# Editing a minibinder against the pseudouridine synthase RluA

The target, bacterial dual-specificity RNA pseudouridine synthase RluA: MVAFDKPTGLLSVPGIGPEKADCLASRAENAISGTRIVHRLDRDTSGVIVLARDADTHRELSRQFHDRETDKTYFAVVAGTVLGEEGLIDAPLRKDLDRPPRHLVDQVQGKSAQTRWCVEARGCAPERTLLKFEPHTGRTHQLRIHACVLGHPILGDDLYAPPETVQAADRLMLHAAELVVTHPRSGERIQLVAPVPFAL

The starting design, an 80-residue minibinder: MTQEEMLKLFLSDEEVERLKENFGRFDDDVPPKLEAKKTKDGKKRYYILEVSFLGPIGGKIKLVIERITLVDDDEDILKR

In silico complex, binder last:
């Protein structure tokens, strides 16, 4: 297998049209034949992404993500002062057909989505909070929407945050810092780490 | 050892050339990181190599690659 520290602004997989053909998956496959995507990060999310280098590894890693056997850790800078030290966000998500590419909370038609969070640090000028997220599921935009459900949008989130929160950072302040998987051949737990590229 | 020379312990020369074409030149200011340890059963060596590129996509890209070998095959791939 191979992993990257994906920069913000790079697609994980191809989008629709020739202008969205350039992505991490295409570049990795062009370099290392047989390389295949097993999971995704949002275009503007930075951090750890793992790829399989053969079909058997792809099948086994894809199974681990589907069966929730991976451990994922993200960091985000959110607007305002988060009250409390930790919690669980349990809000099901689906695609917003009226406002693509957005997703939304839907208690009836949404797919299960759960995120554990804790406060890592608080800032006071301006008020902002560094959160650690541990998602139990991997829904599209899950952490961005769950931050809004918490009442604290992620800084630089141009889909879900109010304008003043979007303008408070020069990027989406969301980073996939750690991924733990089981190696398909050895059975060893592998910790992949990408240092957080921003601060409170 | 250079980041390129270390990568050639994990990938073919052709694959390393294609990595430079797709992800740009190596970041010579960032030394490569290599972790080597044995598996819990002591039968295999596990290697994780981290290298950095000055990618054309608006920033630095890190690549992490792993290799597993039998202990009896090699003691350390850095000595090859």
């Amino acid at each position: 297998m191979v992993a990257f520290d994906k920069p913000t602004g790079l697609l994980s997989v191809p989008g629709i049209g020739p202008e969205k053909a350039d992505c991490l998956a295409s570049r990795a496959e062009n370099a290392i034949s047989g390389t295949r995507i097993v999971h995704r990060l949002d275009r503007d999310t930075s951090g750890v992404i793992v790829l399989a280098r053969d079909a058997d590894t792809h099948r086994e890693l894809s199974r681990q993500f589907h069966d929730r056997e991976t451990d994922k850790t993200y960091f985000a800078v959110v607007a305002g002062t988060v009250l409390g030290e930790e919690g669980l966000i349990d809000a099901p998500l689906r695609k917003d057909l009226d406002r693509p590419p957005r997703h939304l909370v839907d208690q009836v038609q949404g797919k299960s989505a759960q995120t554990r969070w804790c406060v890592e640090a608080r800032g006071c000028a301006p008020e902002r909070t560094l959160l650690k997220f541990e998602p139990h599921t991997g829904r599209t935009h899950q952490l961005r929407i769950h931050a809004c459900v918490l009442g604290h949008p992620i800084l630089g989130d141009d889909l879900y945050a109010p304008p003043e929160t979007v303008q408070a950072a020069d990027r989406l302040m969301l980073h996939a810092a750690e991924l733990v998987v089981t190696h398909p051949r050895s059975g060893e737990r592998i910790q992949l780490v990408a240092p957080v590229p921003f601060a409170l | 050892m250079t980041q390129e020379e270390m990568l050639k312990l994990f990938l073919s020369d052709e694959e390393v050339e294609r990595l430079k074409e797709n992800f740009g030149r190596f970041d010579d200011d960032v030394p490569p990181k290599l972790e080597a340890k044995k598996t819990k059963d002591g039968k295999k060596r596990y290697y994780i190599l981290e290298v950095s590129f000055l990618g054309p996509i608006g920033g630095k890209i890190k690549l992490v690659i792993e290799r597993i070998t039998l202990v009896d095959d090699d003691e350390d791939i850095l000595k090859r």

The site comprised a target helix, an exposed strand edge and nearby loops. Binder F23 sat among target F4, L24, R27 and A28, while binder L11 and L19 covered target I32. Binder K62, V64 and E66, in and just before the third strand, hydrogen-bonded to the backbone of target D5, A3 and M1. Other contacts reached target H183, E188 and I190.

All structures and changes in binding described here were predicted by computation, not measured.

## Round 1: K40E and L49F

K40E with L49F gave a large predicted loss against the starting design. The backbone of binder loop residue K40 had hydrogen-bonded to target E188, while L49, in the second strand, had no consistent target contact. The variant could not be placed reliably. Repulsion from E188 or a disturbed binder fold could have been responsible.

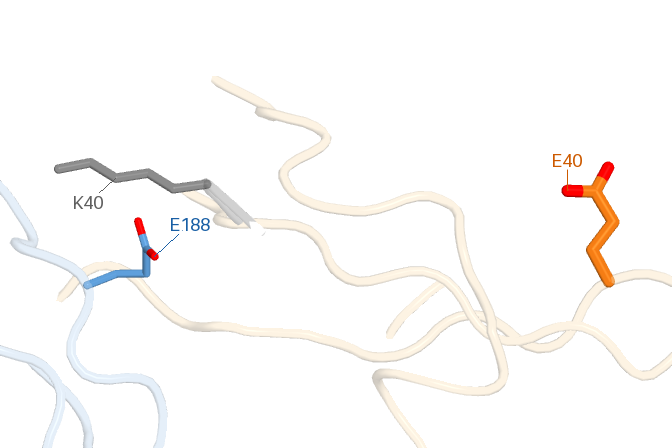
K40E near target E188, overlaid on the earlier pose, with the old side chain gray, the new one orange and the target residue blue. Throughout, dashed lines are the polar contacts of just the one model drawn; some don't hold up in repeat predictions, and the text doesn't count them.

## Round 2: N22D and F23L

With N22D and F23L, the modelled interaction got much weaker. On the binder's second helix, N22 had rested against target R27 with a backbone hydrogen bond, and F23 had occupied the neighbouring hydrophobic patch. No dependable pose remained. Leucine may have underfilled that patch, or aspartate may have been costly to shield from water.

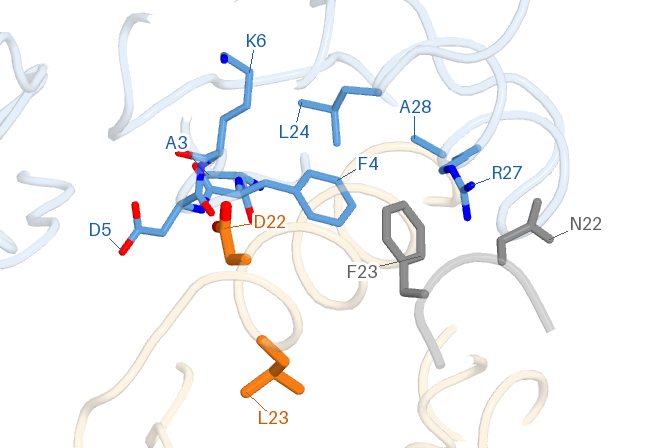
F23L and N22D overlaid on the earlier pose, near target F4, L24, R27 and A28.

## Round 3: F23Y and I57L

The F23Y and I57L variant ranked far lower than the running best. Binder F23 and loop residue I57 had both touched target R27, with I57 also meeting target L10. The new placement was uncertain. Both edits were conservative, suggesting little tolerance here for an added hydroxyl, altered branching or both.

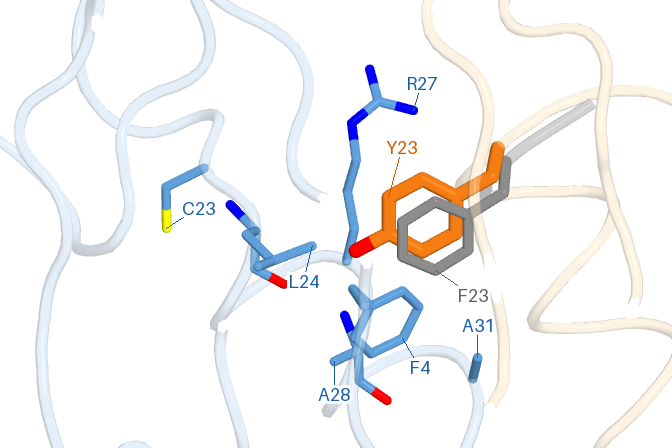
F23Y superimposed on the earlier pose among target F4, L24, R27 and A28.

## Round 4: R18E and Y46F

Predicted binding was sharply reduced by R18E and Y46F. Binder helix residue R18 had hydrogen-bonded to the backbone of target N30 and A31, and binder Y46 had lain against target I190. No convincing complex emerged. Glutamate cannot donate those bonds, a plausible cause, although loss of the tyrosine hydroxyl was not tested separately.

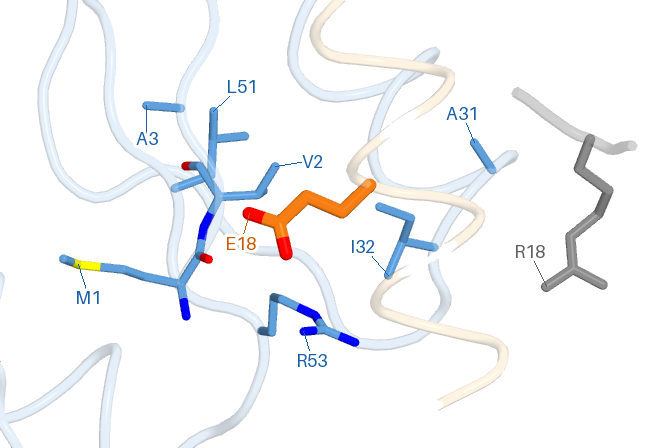
R18E overlaid on the earlier pose, with target A31, I32 and R53.

## Round 5: L11A and E15K

L11A with E15K underperformed badly in silico. Binder loop residue L11 had covered target I32, while helical E15 only grazed target A31, I32 and S33. The variant's position was unresolved. Alanine may have removed useful hydrophobic cover, and the charge reversal may also have contributed.

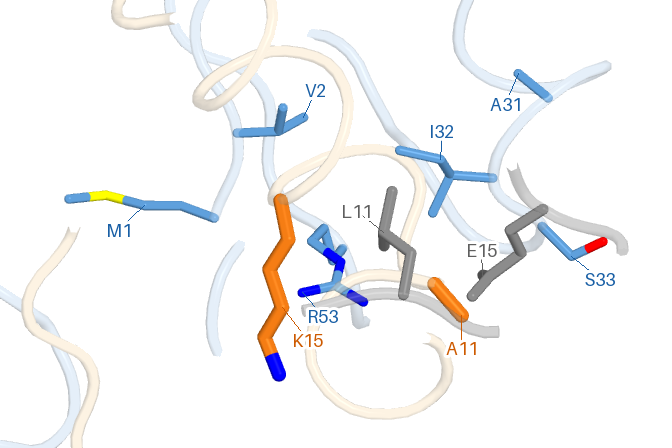
E15K and L11A on the earlier pose, beside target A31, I32, S33 and R53.

## Round 6: N22E and K40H

A large predicted loss followed N22E and K40H. Binder N22 and K40 had made backbone hydrogen bonds to target R27 and E188, respectively, and the variant had no trustworthy pose. Such bonds can survive substitution, so side-chain size or charge seemed a likelier cause.

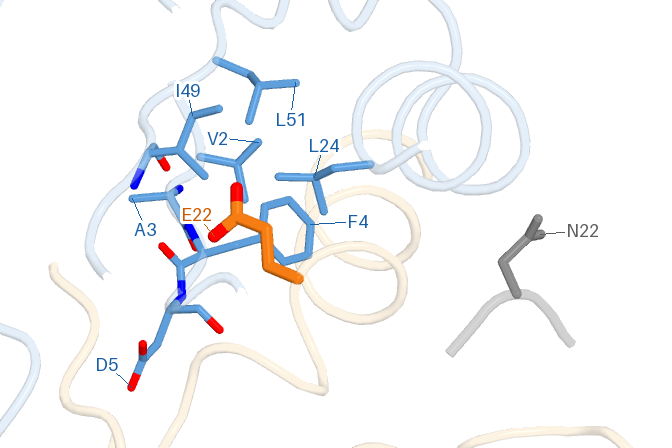
N22E superimposed on the earlier pose, with target V2, F4 and L24.

## Round 7: L11K and L19E

L11K and L19E made the modelled interaction far weaker. Both binder leucines had contacted target I32, and L19, on the second helix, also touched target A31. The binder no longer settled reliably on the site, as might be expected when charged groups replace leucines over a nonpolar surface.

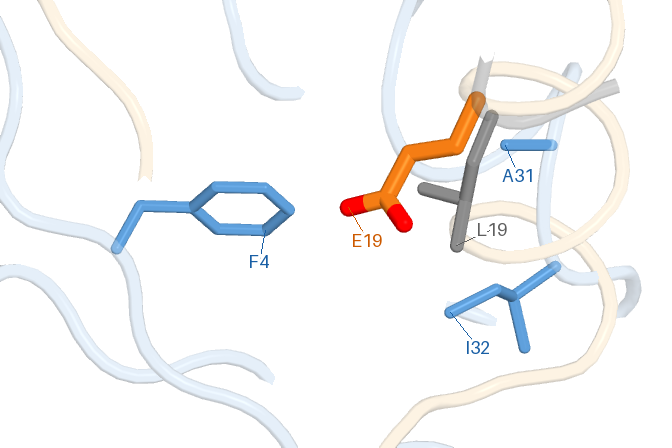
L19E overlaid on the earlier pose near target F4, A31 and I32.

## Round 8: F10A and K62L

Predicted binding was essentially unchanged by F10A and K62L, and neither was kept. F10, in the binder's first helix, had only brushed target R53, and alanine made no lasting contact. Binder L62 exchanged the backbone bond with target D5 for one with A3 and leaned on A3 and F4, while binder I61 gained target V2. The strand edge apparently accepted another pairing.

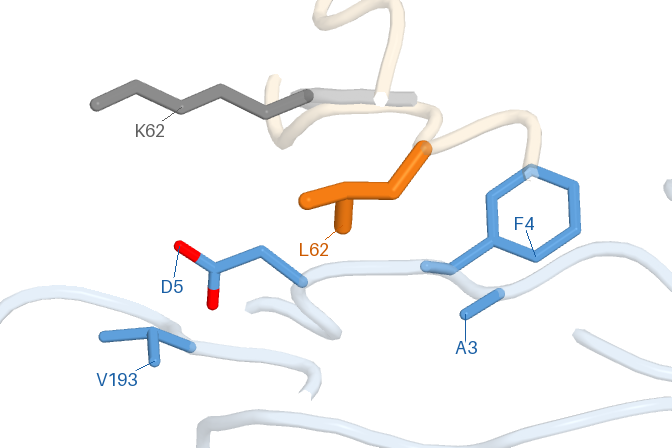
K62L with target A3, F4 and D5, the old binder overlaid on the new pose.

## Round 9: N22D and E66D

Combining N22D with E66D produced a steep predicted loss. Binder E66 had hydrogen-bonded to target H183 and the backbone of M1, while binder N22 adjoined target R27. No reliable arrangement was found. The shorter D66 may have lacked reach, but N22D had already featured in a large loss.

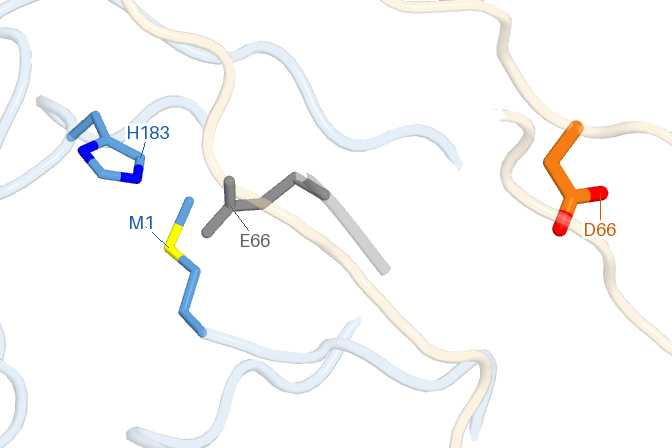
E66D on the earlier pose, with target M1 and H183.

## Round 10: P56K and I61N

The design carrying P56K and I61N ranked lower. In this binder loop, P56 had lacked a steady partner, and lysine only skimmed target R27. Binder N61 retained isoleucine's contact with target P7, and binder E15 gained target I32. The contacts did not explain the loss, though polar asparagine may have suited the proline ring less well.

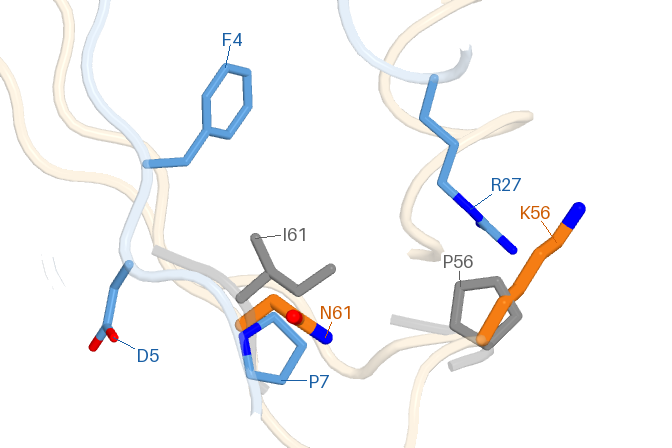
I61N and P56K with target F4, D5, P7 and R27.

## Round 11: L11Y and V64A

L11Y and V64A greatly reduced predicted binding. Binder L11 had met target I32, and binder V64 had paired backbones with target A3. The resulting pose was doubtful. Alanine favors strands less than valine and may have loosened that pairing, though tyrosine's bulk could also have mattered.

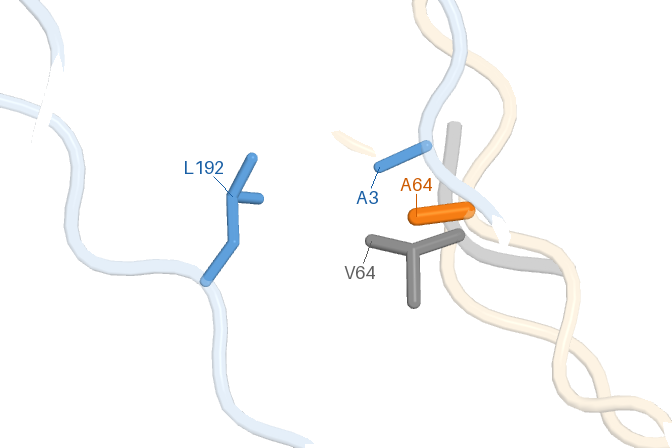
V64A beside target A3 and L192.

## Round 12: L11Y and E66Y

L11Y with E66Y ranked about level with the running best, which remained the starting design. Binder Y11 still contacted target I32, while binder Y66 paired backbones with target M1 and lay against M1, H183 and I190. Binder N22 gained target A31.

Possibly offsetting this, binder R18 lost its bonds to target N30 and A31, binder L63 left target V2, and binder R67 approached the like-charged target R53. Tolerance of L11Y here pointed toward V64A in the previous round, without isolating it.

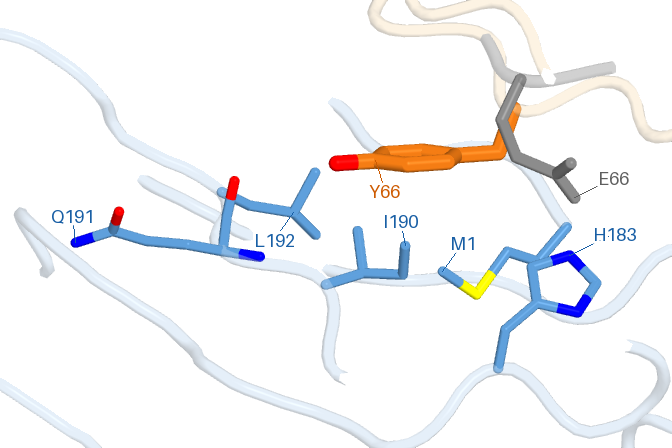
E66Y among target M1, H183, I190 and L192.

## Round 13: K40W and K62E

The modelled interaction got much weaker with K40W and K62E. The binder lysines had formed backbone bonds with target E188 and D5, respectively, and the variant could not be positioned with confidence. Glutamate may have been repelled by D5, or tryptophan may have crowded its loop.

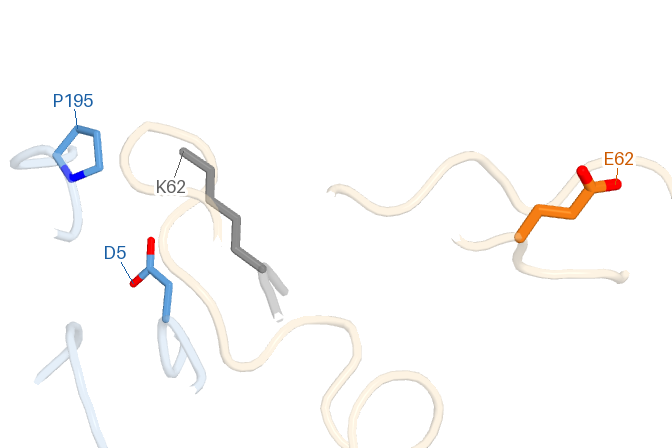
K62E overlaid on the earlier pose, with target D5 and P195.

## Round 14: T39S and K44I

T39S with K44I outperformed the starting design in silico and became the running best. Binder loop residue T39 had touched target E188, whereas the smaller serine met S186. Binder K44 had grazed target R185 and S186, and isoleucine held no steady contact. Removing a positive charge near R185 may have helped, but neither edit was tested alone.

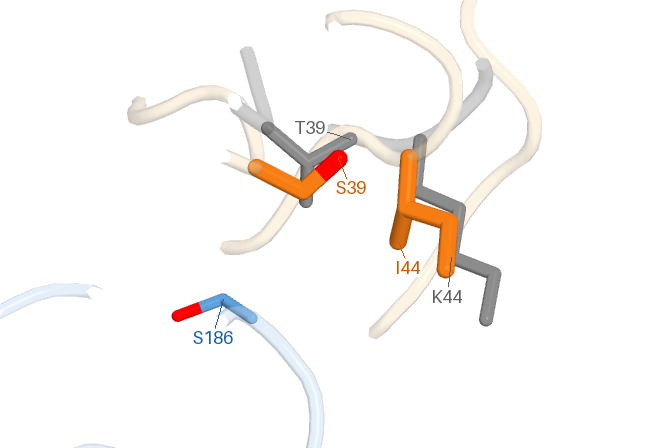
T39S and K44I near target S186, with the old binder superimposed on the new pose.

## Round 15: R18K and I61S

Adding R18K and I61S caused a large predicted loss. In the running best, binder R18 rested on target A31 and binder I61 on target F4. The variant lacked a credible pose. Serine may have given up useful nonpolar contact, and lysine may have been a poor substitute for arginine's broad, flat tip.

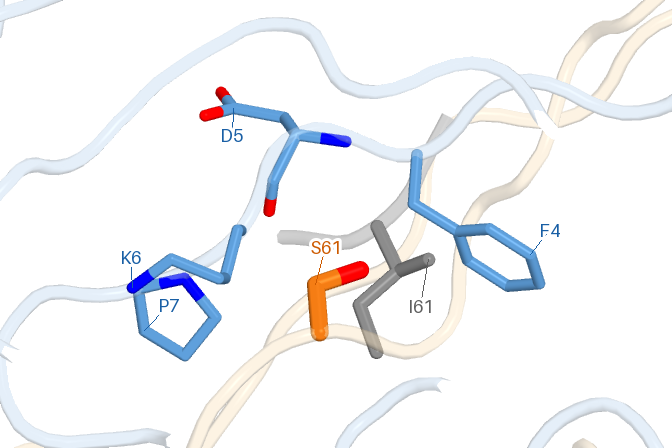
I61S on the earlier pose, alongside target F4, D5, K6 and P7.

## Round 16: R18V and K40R

The R18V and K40R variant ranked far lower. Binder R18 had contacted target A31, while binder K40 now only brushed target S186, G187 and E188. No placement was dependable. Short, branched valine may have cost reach or helix stability, although K40R could not be excluded.

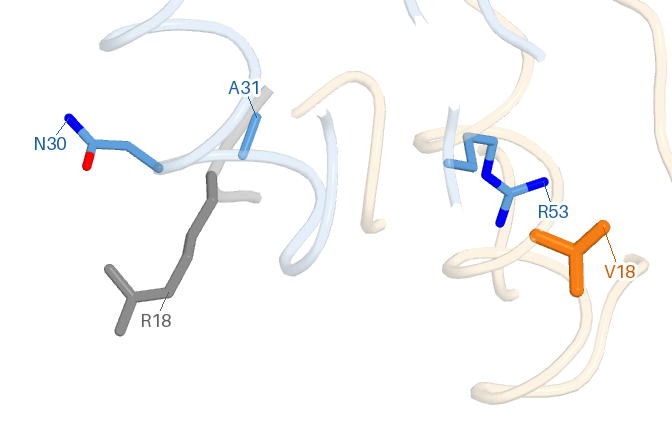
R18V overlaid on the earlier pose near target N30, A31 and R53.

## Round 17: I65K and E66F

I65K and E66F brought a large predicted gain, and both third-strand edits joined the running best. Binder I65 had lightly touched target M1, V2 and R53, and binder E66 had hydrogen-bonded to target H183. The pose shifted, leaving K65 skimming target D5 and P7 and setting F66 against target P7 and L10, a nonpolar surface suited to an aromatic ring.

Binder P56 and G58 gained backbone bonds to target R27 and D22, and binder I57 reached target G9. Binder S39 and Y46 lost target S186, and binder I68 lost target R185. The gain plausibly came from the whole rearrangement and could not be assigned to either edit.

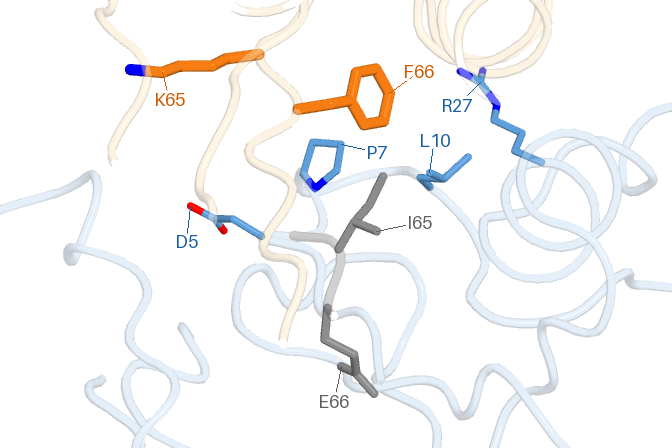
E66F and I65K with target D5, P7, L10 and R27, the old binder overlaid on the new pose.

## Round 18: N22D and G58E

Predicted binding was greatly reduced by N22D and G58E, which were discarded. Binder N22 and G58 had made backbone bonds to target R27 and D22, respectively. The variant's pose was unreliable. Glutamate may have restricted the glycine loop or repelled target D22, and the binder's new aspartate was again a suspect.

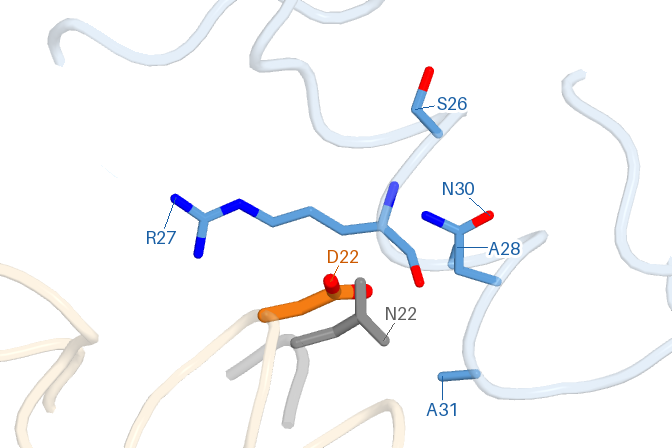
N22D on the earlier pose, with target S26, R27, N30 and A31.

## The design with T39S, K44I, I65K and E66F

The overall best came from round 17 and ranked far higher than the start: MTQEEMLKLFLSDEEVERLKENFGRFDDDVPPKLEAKKSKDGKIRYYILEVSFLGPIGGKIKLVKFRITLVDDDEDILKR

Its interface was confidently predicted. Target D5, A3 and M1 now paired with binder R67, T69 and V71, a five-residue slide along the binder strand. Binder D72 formed a salt bridge with target R53, as did binder D73, E75 and D76 with target R185. Binder I44 lay against target R185 and S186 in this model, and binder S39 and K40 against target E188.

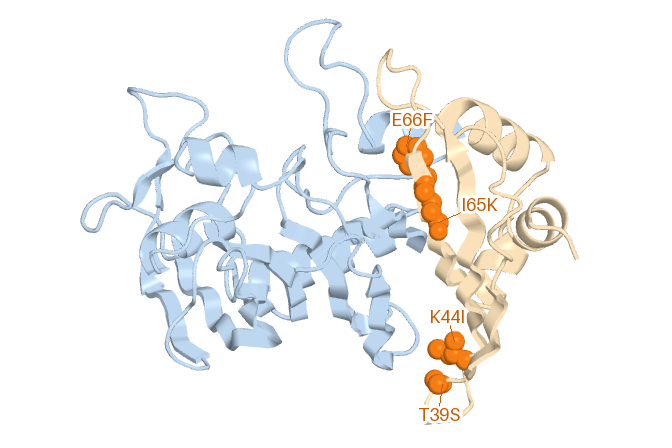
The whole final complex, with the target pale blue, the binder pale orange and the side chains changed by T39S, K44I, I65K and E66F as orange spheres.

## What this target wants from a binder

The predictions favored hydrophobic cover on the target helix: phenylalanine at binder position 23 against target F4, L24 and A28, leucine at 19, and leucine or possibly tyrosine at 11. Binder R18 and N22 added hydrogen bonds beside it. Along the target's strand edge, the predictions favored backbone pairing, with binder F66 and I57 over target P7 and L10, binder I68 and L70 over target F4 and V2, and acidic side chains facing target R53 and R185.

Because edits came in pairs, the warnings remained inferences. Every variant with an acid at binder position 22, or a replacement for binder R18, F23 or K40, ranked far lower. The predictions also argued against charges over target I32, small polar residues at binder position 61, and new acids beside target D5, D22 or E188.